An exposed β-strand edge poses a particular chemical problem for a binder: its backbone amides and carbonyls need hydrogen-bond partners, while the side chains around it need neighbours of suitable size and polarity. The target here, an SCP-2 sterol transfer family protein from an unclassified Fibrobacter, presents such backbone groups amid a mixture of nonpolar and charged side chains.

The target sequence is: MTGTIVNCDHQKMLVFVNELSGQVGLVTINSRPYPKKGMETQLKICASDFAFLEHDSFVDCSALFVKSVADFKMLMQNGQVSLIGNLDSDTMDKVVLAAADSRHLNVFQKKFFDSAL

The starting binder, a minibinder of 94 residues, is: HGSAPRLRFKEPDISNYTKIHEVELKGLTISVYQNGNFLAVRVYDANGKEVETLGLADRLDDDTVLVQIGHQRYKDADGKEVVLDYFEFTFKLQ

The binder's first strand, from A4 to K10, hydrogen-bonds to two stretches of target backbone, K12 to F16 and Q80 to L87. Other parts of the binder cover the surface around target F65 and the loop containing target R32 and Y34. All the structures are computational predictions, and every outcome is calculated from the modelled interface rather than measured. Each design makes changes to the binder and is compared with the parent sequence, meaning the best one up to that point.

The design A57→Y/D85→F is predicted to be very harmful. In the parent, the backbone of binder A57 hydrogen-bonds to target K67, and binder D85 lies at the fringe of target K36 and K37. The variant cannot be placed on the target with confidence. Two new aromatic rings may crowd the interface, but their separate effects are unknown.

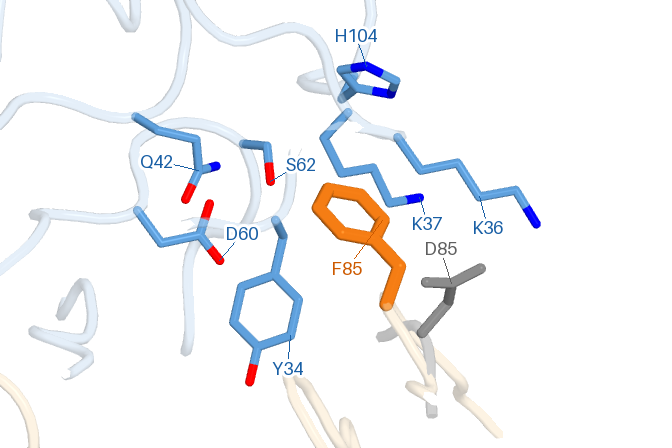
D85→F is laid onto the parent's pose near target Y34, K36 and K37, with the old side chain gray, the new one orange and target residues blue. Dashes in these pictures mark polar contacts in a single prediction; some don't hold up in repeat predictions, and the text doesn't count them.

With R8→Q/V51→H, the modelled interaction gets weaker. Binder Q8 keeps the arginine's backbone pairing with target S82 and its contact with I84, and adds a hydrogen bond to target Q11. Binder H51 grazes target H10, where valine had no steady contact. These apparent gains do not explain the decline.

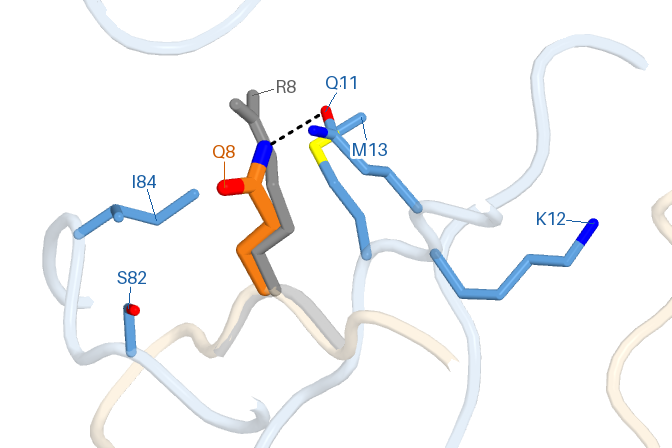
R8→Q is shown with target Q11, M13, S82 and I84.

The single change F9→K is predicted to be harmful. Binder F9 pairs with the backbone of target K12 and rests its ring against target L14 and V81. Lysine loses all of this, only brushing target Q11, and the binder shifts. A charged, flexible side chain is probably a poor substitute for a ring between nonpolar neighbours.

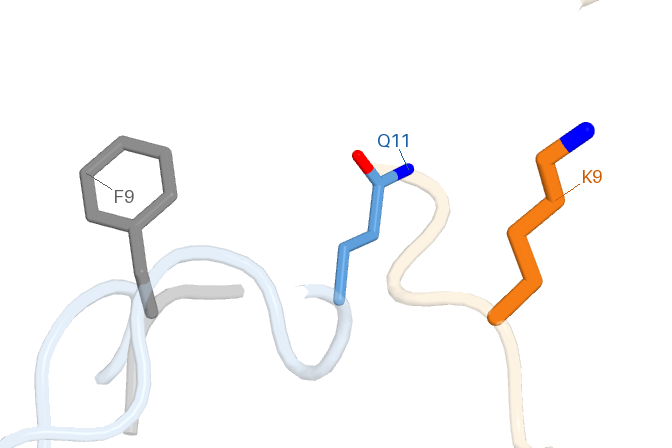
F9→K is shown beside target Q11, with the old binder laid onto the new pose.

A4→L/E52→S leaves the modelled interaction about the same. Binder A4 pairs with the backbone of target L87 and touches M92, whereas leucine only skims target G85 and N86. Serine at binder position 52 keeps little of the glutamate's contact with target H10. These losses seem affordable, but with no gain, the parent sequence stays.

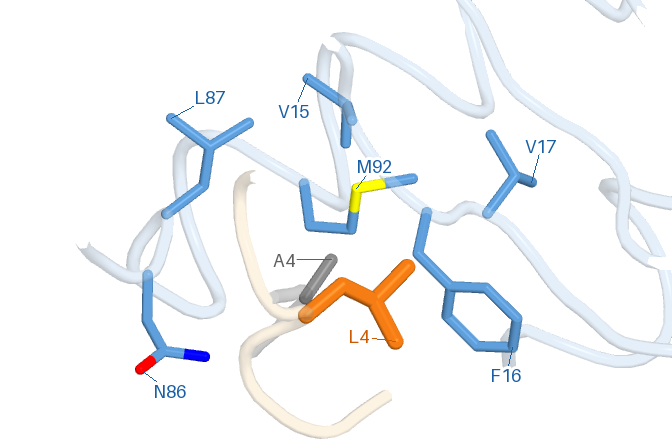
A4→L is shown among target F16, N86, L87 and M92.

The modelled interaction gets much weaker with D58→E/Q68→E. Binder D58 hydrogen-bonds to target Q23 and the backbone of S68, close to the acidic target D71. Binder Q68 bonds to the backbone of target L64 and V66. The variant has no reliable bound arrangement. Lengthening one side chain could disturb its geometry, and replacing the other's amide removes a hydrogen-bond donor, so either could be responsible.

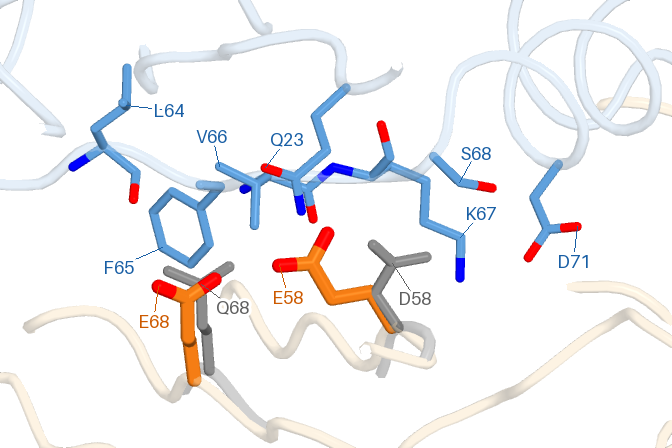
D58→E/Q68→E is laid onto the parent's pose near target Q23, L64, V66, S68 and D71.

E11→S/D58→Y is predicted to be very harmful. Binder E11 normally lies against target H10, while D58 occupies the polar site by target Q23 and S68. Tyrosine may be too bulky to reproduce the aspartate's bonds, although the model finds no dependable complex and the serine may also contribute.

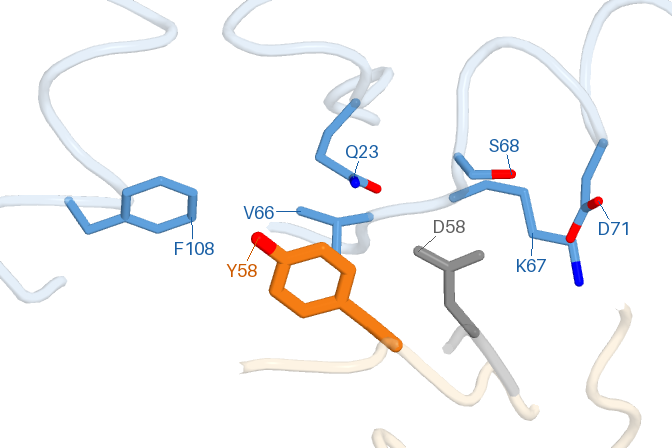
D58→Y is shown with target Q23, K67, S68 and D71.

Combining A4→V/Q68→E makes the modelled interaction far weaker. The binder's placement becomes too uncertain to describe new contacts. Valine adds a branch beside target L87 and M92, and glutamate again puts a charge beside the backbone of target L64 and V66. Since position 4 accepts leucine in another design, suspicion leans toward Q68→E.

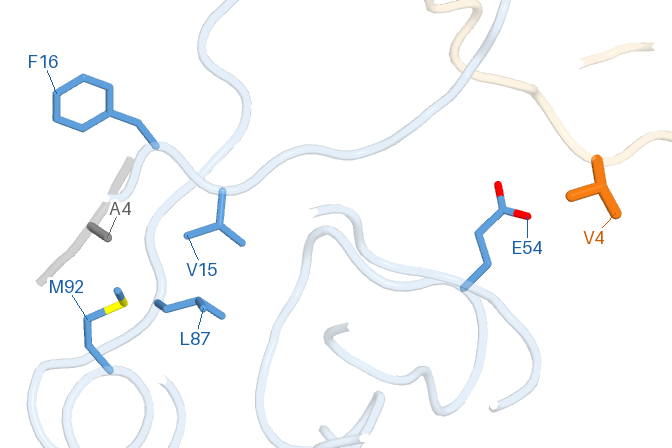
A4→V is laid onto the parent's pose beside target F16, L87 and M92.

H1→N/L39→Q is predicted to be helpful. Binder N1 gives up the histidine's contact with target S89. Binder Q39 lightly touches target K67, as leucine did, and also D71, while binder R6 gains contact with target M13. An amide may suit those charged neighbours better than leucine, but such faint contacts explain little. Both changes enter the parent sequence.

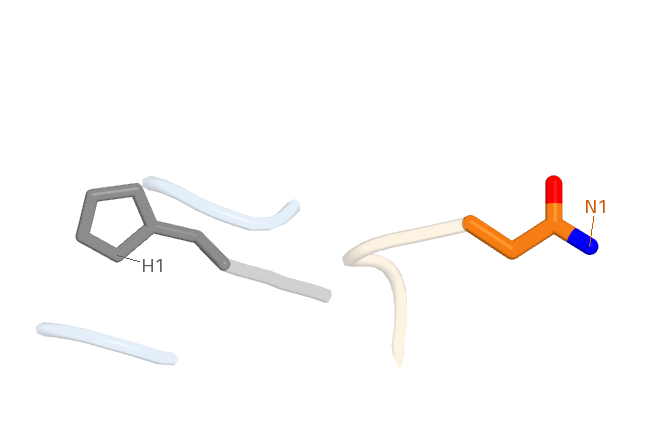
H1→N is shown with the old binder laid onto the new pose and no target residue close enough to draw.

With A4→R/D85→T, the modelled interaction gets much weaker. In this parent, binder D85 forms a salt bridge with target K36 and lies against K37, while binder A4 meets target L87 and M92. Neither replacement holds a steady contact, and binder K10 loses its packing against target Q80. Leucine also gives up the contacts of A4 without evident cost, so the lost salt bridge or the arginine's charge may matter more.

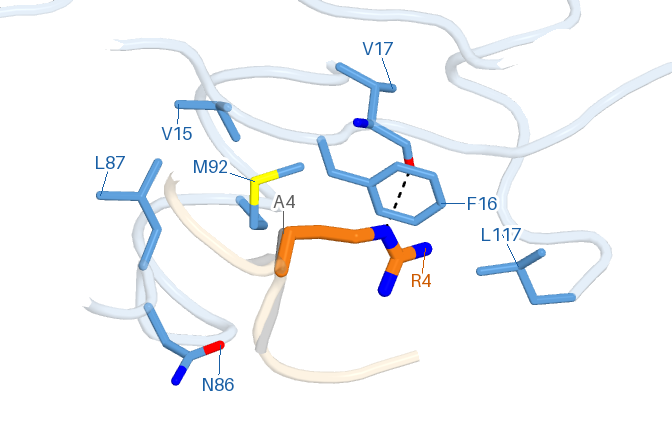
A4→R is shown among target F16, N86, L87 and M92.

The pair G2→N/L7→E is predicted to be very harmful. Binder G2 only skirts the target, but L7 sits in a hydrophobic pocket lined by target L14, F16, F72, V81 and L83. No trustworthy complex emerges for the variant. Burying a carboxylate means stripping away its water, which makes L7→E the likelier cause, though it is not tested alone.

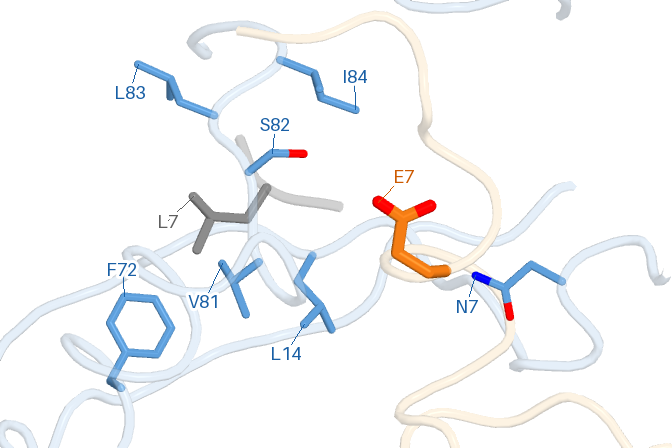
L7→E is laid onto the parent's pose among target L14, F72, V81 and L83.

The modelled interaction gets stronger with N37→I/R73→F. Binder I37 settles against target M74, which asparagine scarcely reached. Binder F73 keeps the arginine's packing against target R32 and Y34 while removing a positive charge next to that of R32. Hydrogen bonds from binder R73 to target P33 and from binder Q72 to target Y34 disappear. Better nonpolar contact, less repulsion or both may outweigh those losses, and the two changes are carried forward.

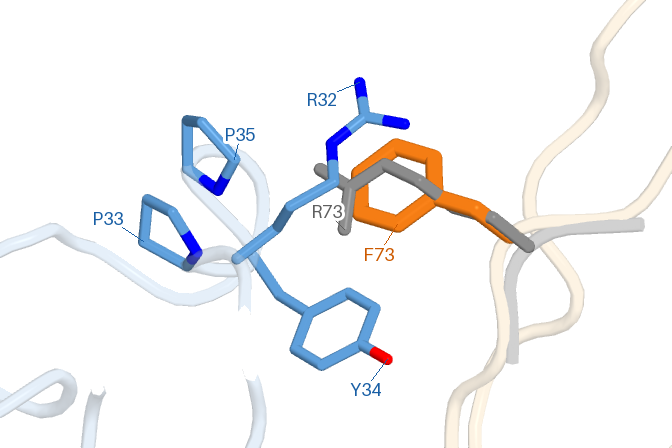
R73→F is shown beside target R32, P33, Y34 and P35.

P5→S/Y86→A is predicted to be harmful. Binder S5 retains backbone pairing with target F16 but trades proline's packing on that residue for a hydrogen bond to target N86. Binder A86 still touches target F65 but lacks tyrosine's reach to A63. Contacts elsewhere rearrange, and binder D58 loses its bond to target Q23. The smaller side chains plausibly cover too little nonpolar surface.

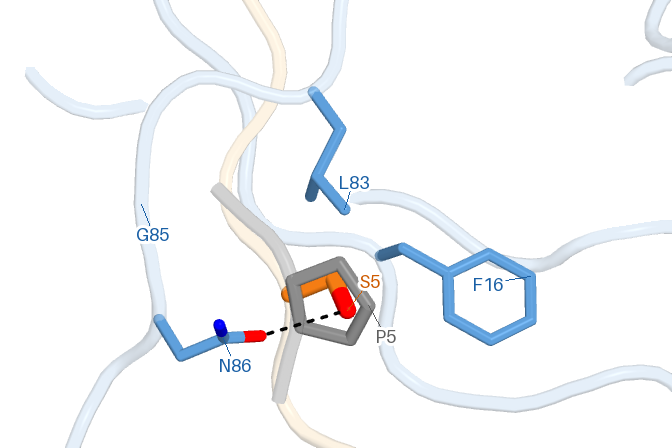
P5→S is shown with target F16, L83, G85 and N86.

Under R8→N/G70→W, the modelled interaction becomes far weaker. Binder R8 in this parent hydrogen-bonds to target Q11 and lies along I84, while binder G70 just reaches target F65. The variant's position cannot be predicted confidently. Asparagine tends to be a poor strand former, and tryptophan may not fit a loop shaped around glycine; either could explain the result.

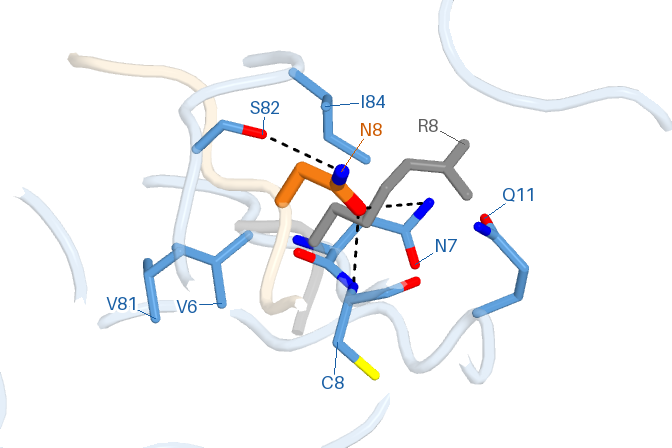
R8→N is shown with target Q11, V81, S82 and I84.

L7→F is predicted to be harmless, with no clear benefit. Phenylalanine preserves the backbone bond to target L14 and the packing against target F16, F72, V81 and L83, exchanging side-chain contact with L14 for target M76. The pocket apparently accommodates a larger hydrophobic group. The parent sequence keeps leucine.

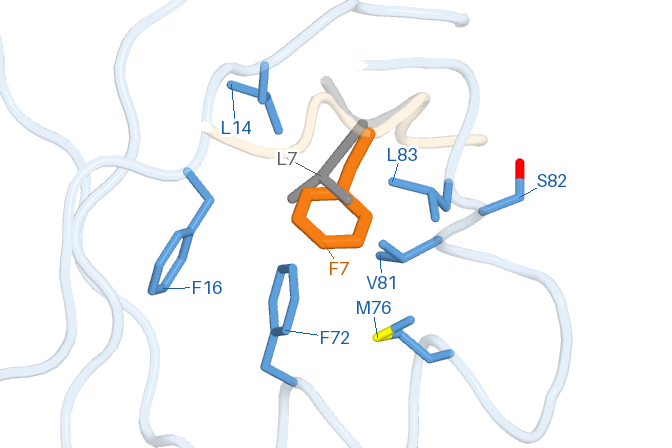
L7→F is shown among target L14, F16, F72, M76, V81 and L83.

F38→S/Q68→E makes the modelled interaction much weaker. Binder F38 covers M74, L75 and N78 on a target helix, whereas serine instead hydrogen-bonds to target Q80. Binder E68 keeps a bond to the backbone of target V66 but loses the one to L64. Binder D58 gains a salt bridge with target K67 while losing its bond to Q23. Every design containing Q68→E fares badly, suggesting that the amide matters, although the missing aromatic ring could also account for this one.

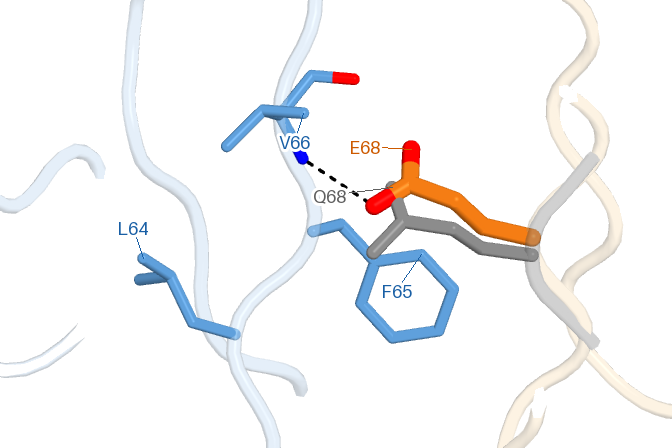
Q68→E is shown beside target L64, F65 and V66.

The adjacent changes E52→R/T53→I are predicted to be very harmful. Binder R52 only grazes target H10 and Q11, where glutamate lay against H10, and binder I53 loses threonine's slight contacts. Farther away, binder L7 stops packing against target L14, and binder D58 loses target Q23. Serine at position 52 also loosens the H10 contact without evident cost, so positive charge near target K12 or an altered binder loop is a more plausible cause.

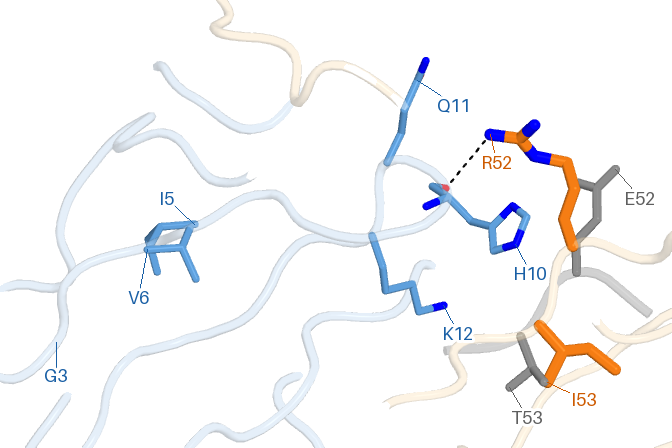
E52→R/T53→I is shown near target H10, Q11 and K12.

With N1→F, the modelled interaction is essentially unchanged. Binder N1 makes only glancing contact with target S89, D93 and L117, and phenylalanine finds no steady partner. This end of the chain is probably too mobile to benefit from a ring, and asparagine stays.

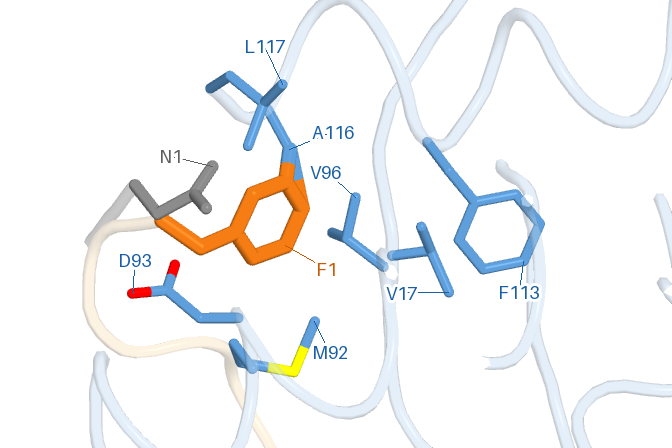
N1→F is shown near target M92, D93, F113 and L117.

R6→V is predicted to be helpful. Valine keeps the backbone pairing with target I84 and G85 and the packing against target I29 and F52. It gives up arginine's contact with target M13 and an extra bond to the I84 backbone, but now touches target N86 and L87. Nearby, binder S3 gains target D88, while binder L7 loses packing against target L14 and F16. A compact, strand-favoring side chain probably suits this largely nonpolar patch better than a long, charged one. V6 joins the parent sequence.

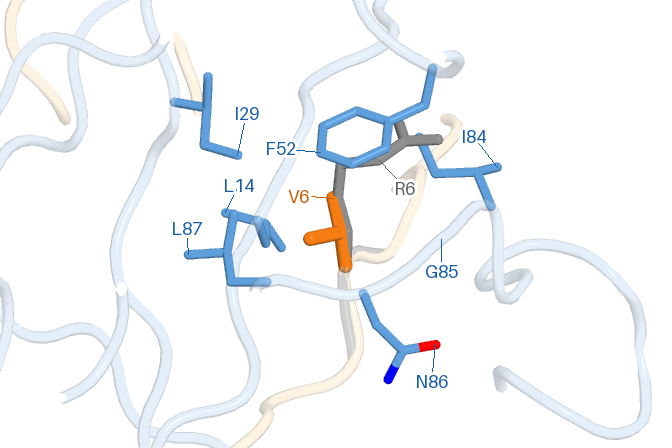
R6→V is shown among target I29, F52, I84, G85, N86 and L87.

A4→S is predicted to be harmless, leaving the interaction about as it was. Serine retains alanine's backbone bonds to target N86 and L87 and its contact with M92, and adds a hydrogen bond to the backbone of target F16. That bond may only repay the cost of taking the hydroxyl out of water. Alanine is retained.

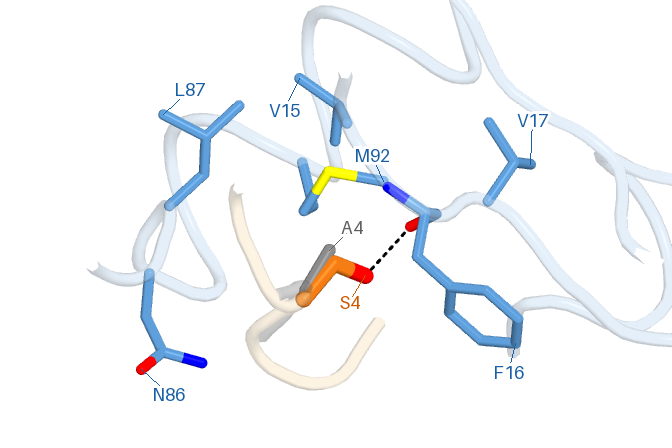
A4→S is shown with target F16, N86, L87 and M92.

The best design overall carries H1→N/R6→V/N37→I/L39→Q/R73→F. Its modelled interaction is far stronger than that of the starting binder, and its interface is predicted with confidence.

Its sequence is: NGSAPVLRFKEPDISNYTKIHEVELKGLTISVYQNGIFQAVRVYDANGKEVETLGLADRLDDDTVLVQIGHQFYKDADGKEVVLDYFEFTFKLQ

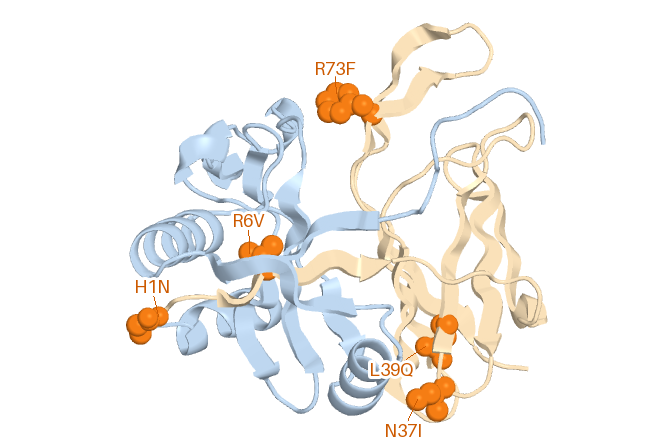
The whole final complex shows the target in pale blue and the binder in pale orange, with side chains that differ from the start as orange spheres.

Against this target, the predictions favor a binder strand that pairs with the target backbone from position 4 to position 10 and supplies hydrophobic side chains along the way. That means valine at 6 against target I29 and F52, leucine or phenylalanine at 7 in the pocket around target F72, and phenylalanine at 9 against target L14 and V81. Single changes argue against arginine at 6 and lysine at 9, and a paired change suggests avoiding glutamate at 7. Binder position 1 is permissive, and position 4 takes alanine or serine about equally well.

Beyond that strand, the evidence comes from paired changes and is less certain for any one residue. The favored designs set binder I37 and F38 against the helix bearing target M74, binder F73 against target R32 and Y34, and binder P5 and Y86 against target F16 and F65, respectively. They also keep polar groups in polar surroundings: binder Q68 at the backbone of target L64 and V66, binder D58 by target Q23 and S68, binder Q39 near target K67 and D71, and binder D85 near target K36. The predictions advise caution with glutamate at binder position 68, arginine at 4 or 52, and large rings at 57, 58, 70 or 85.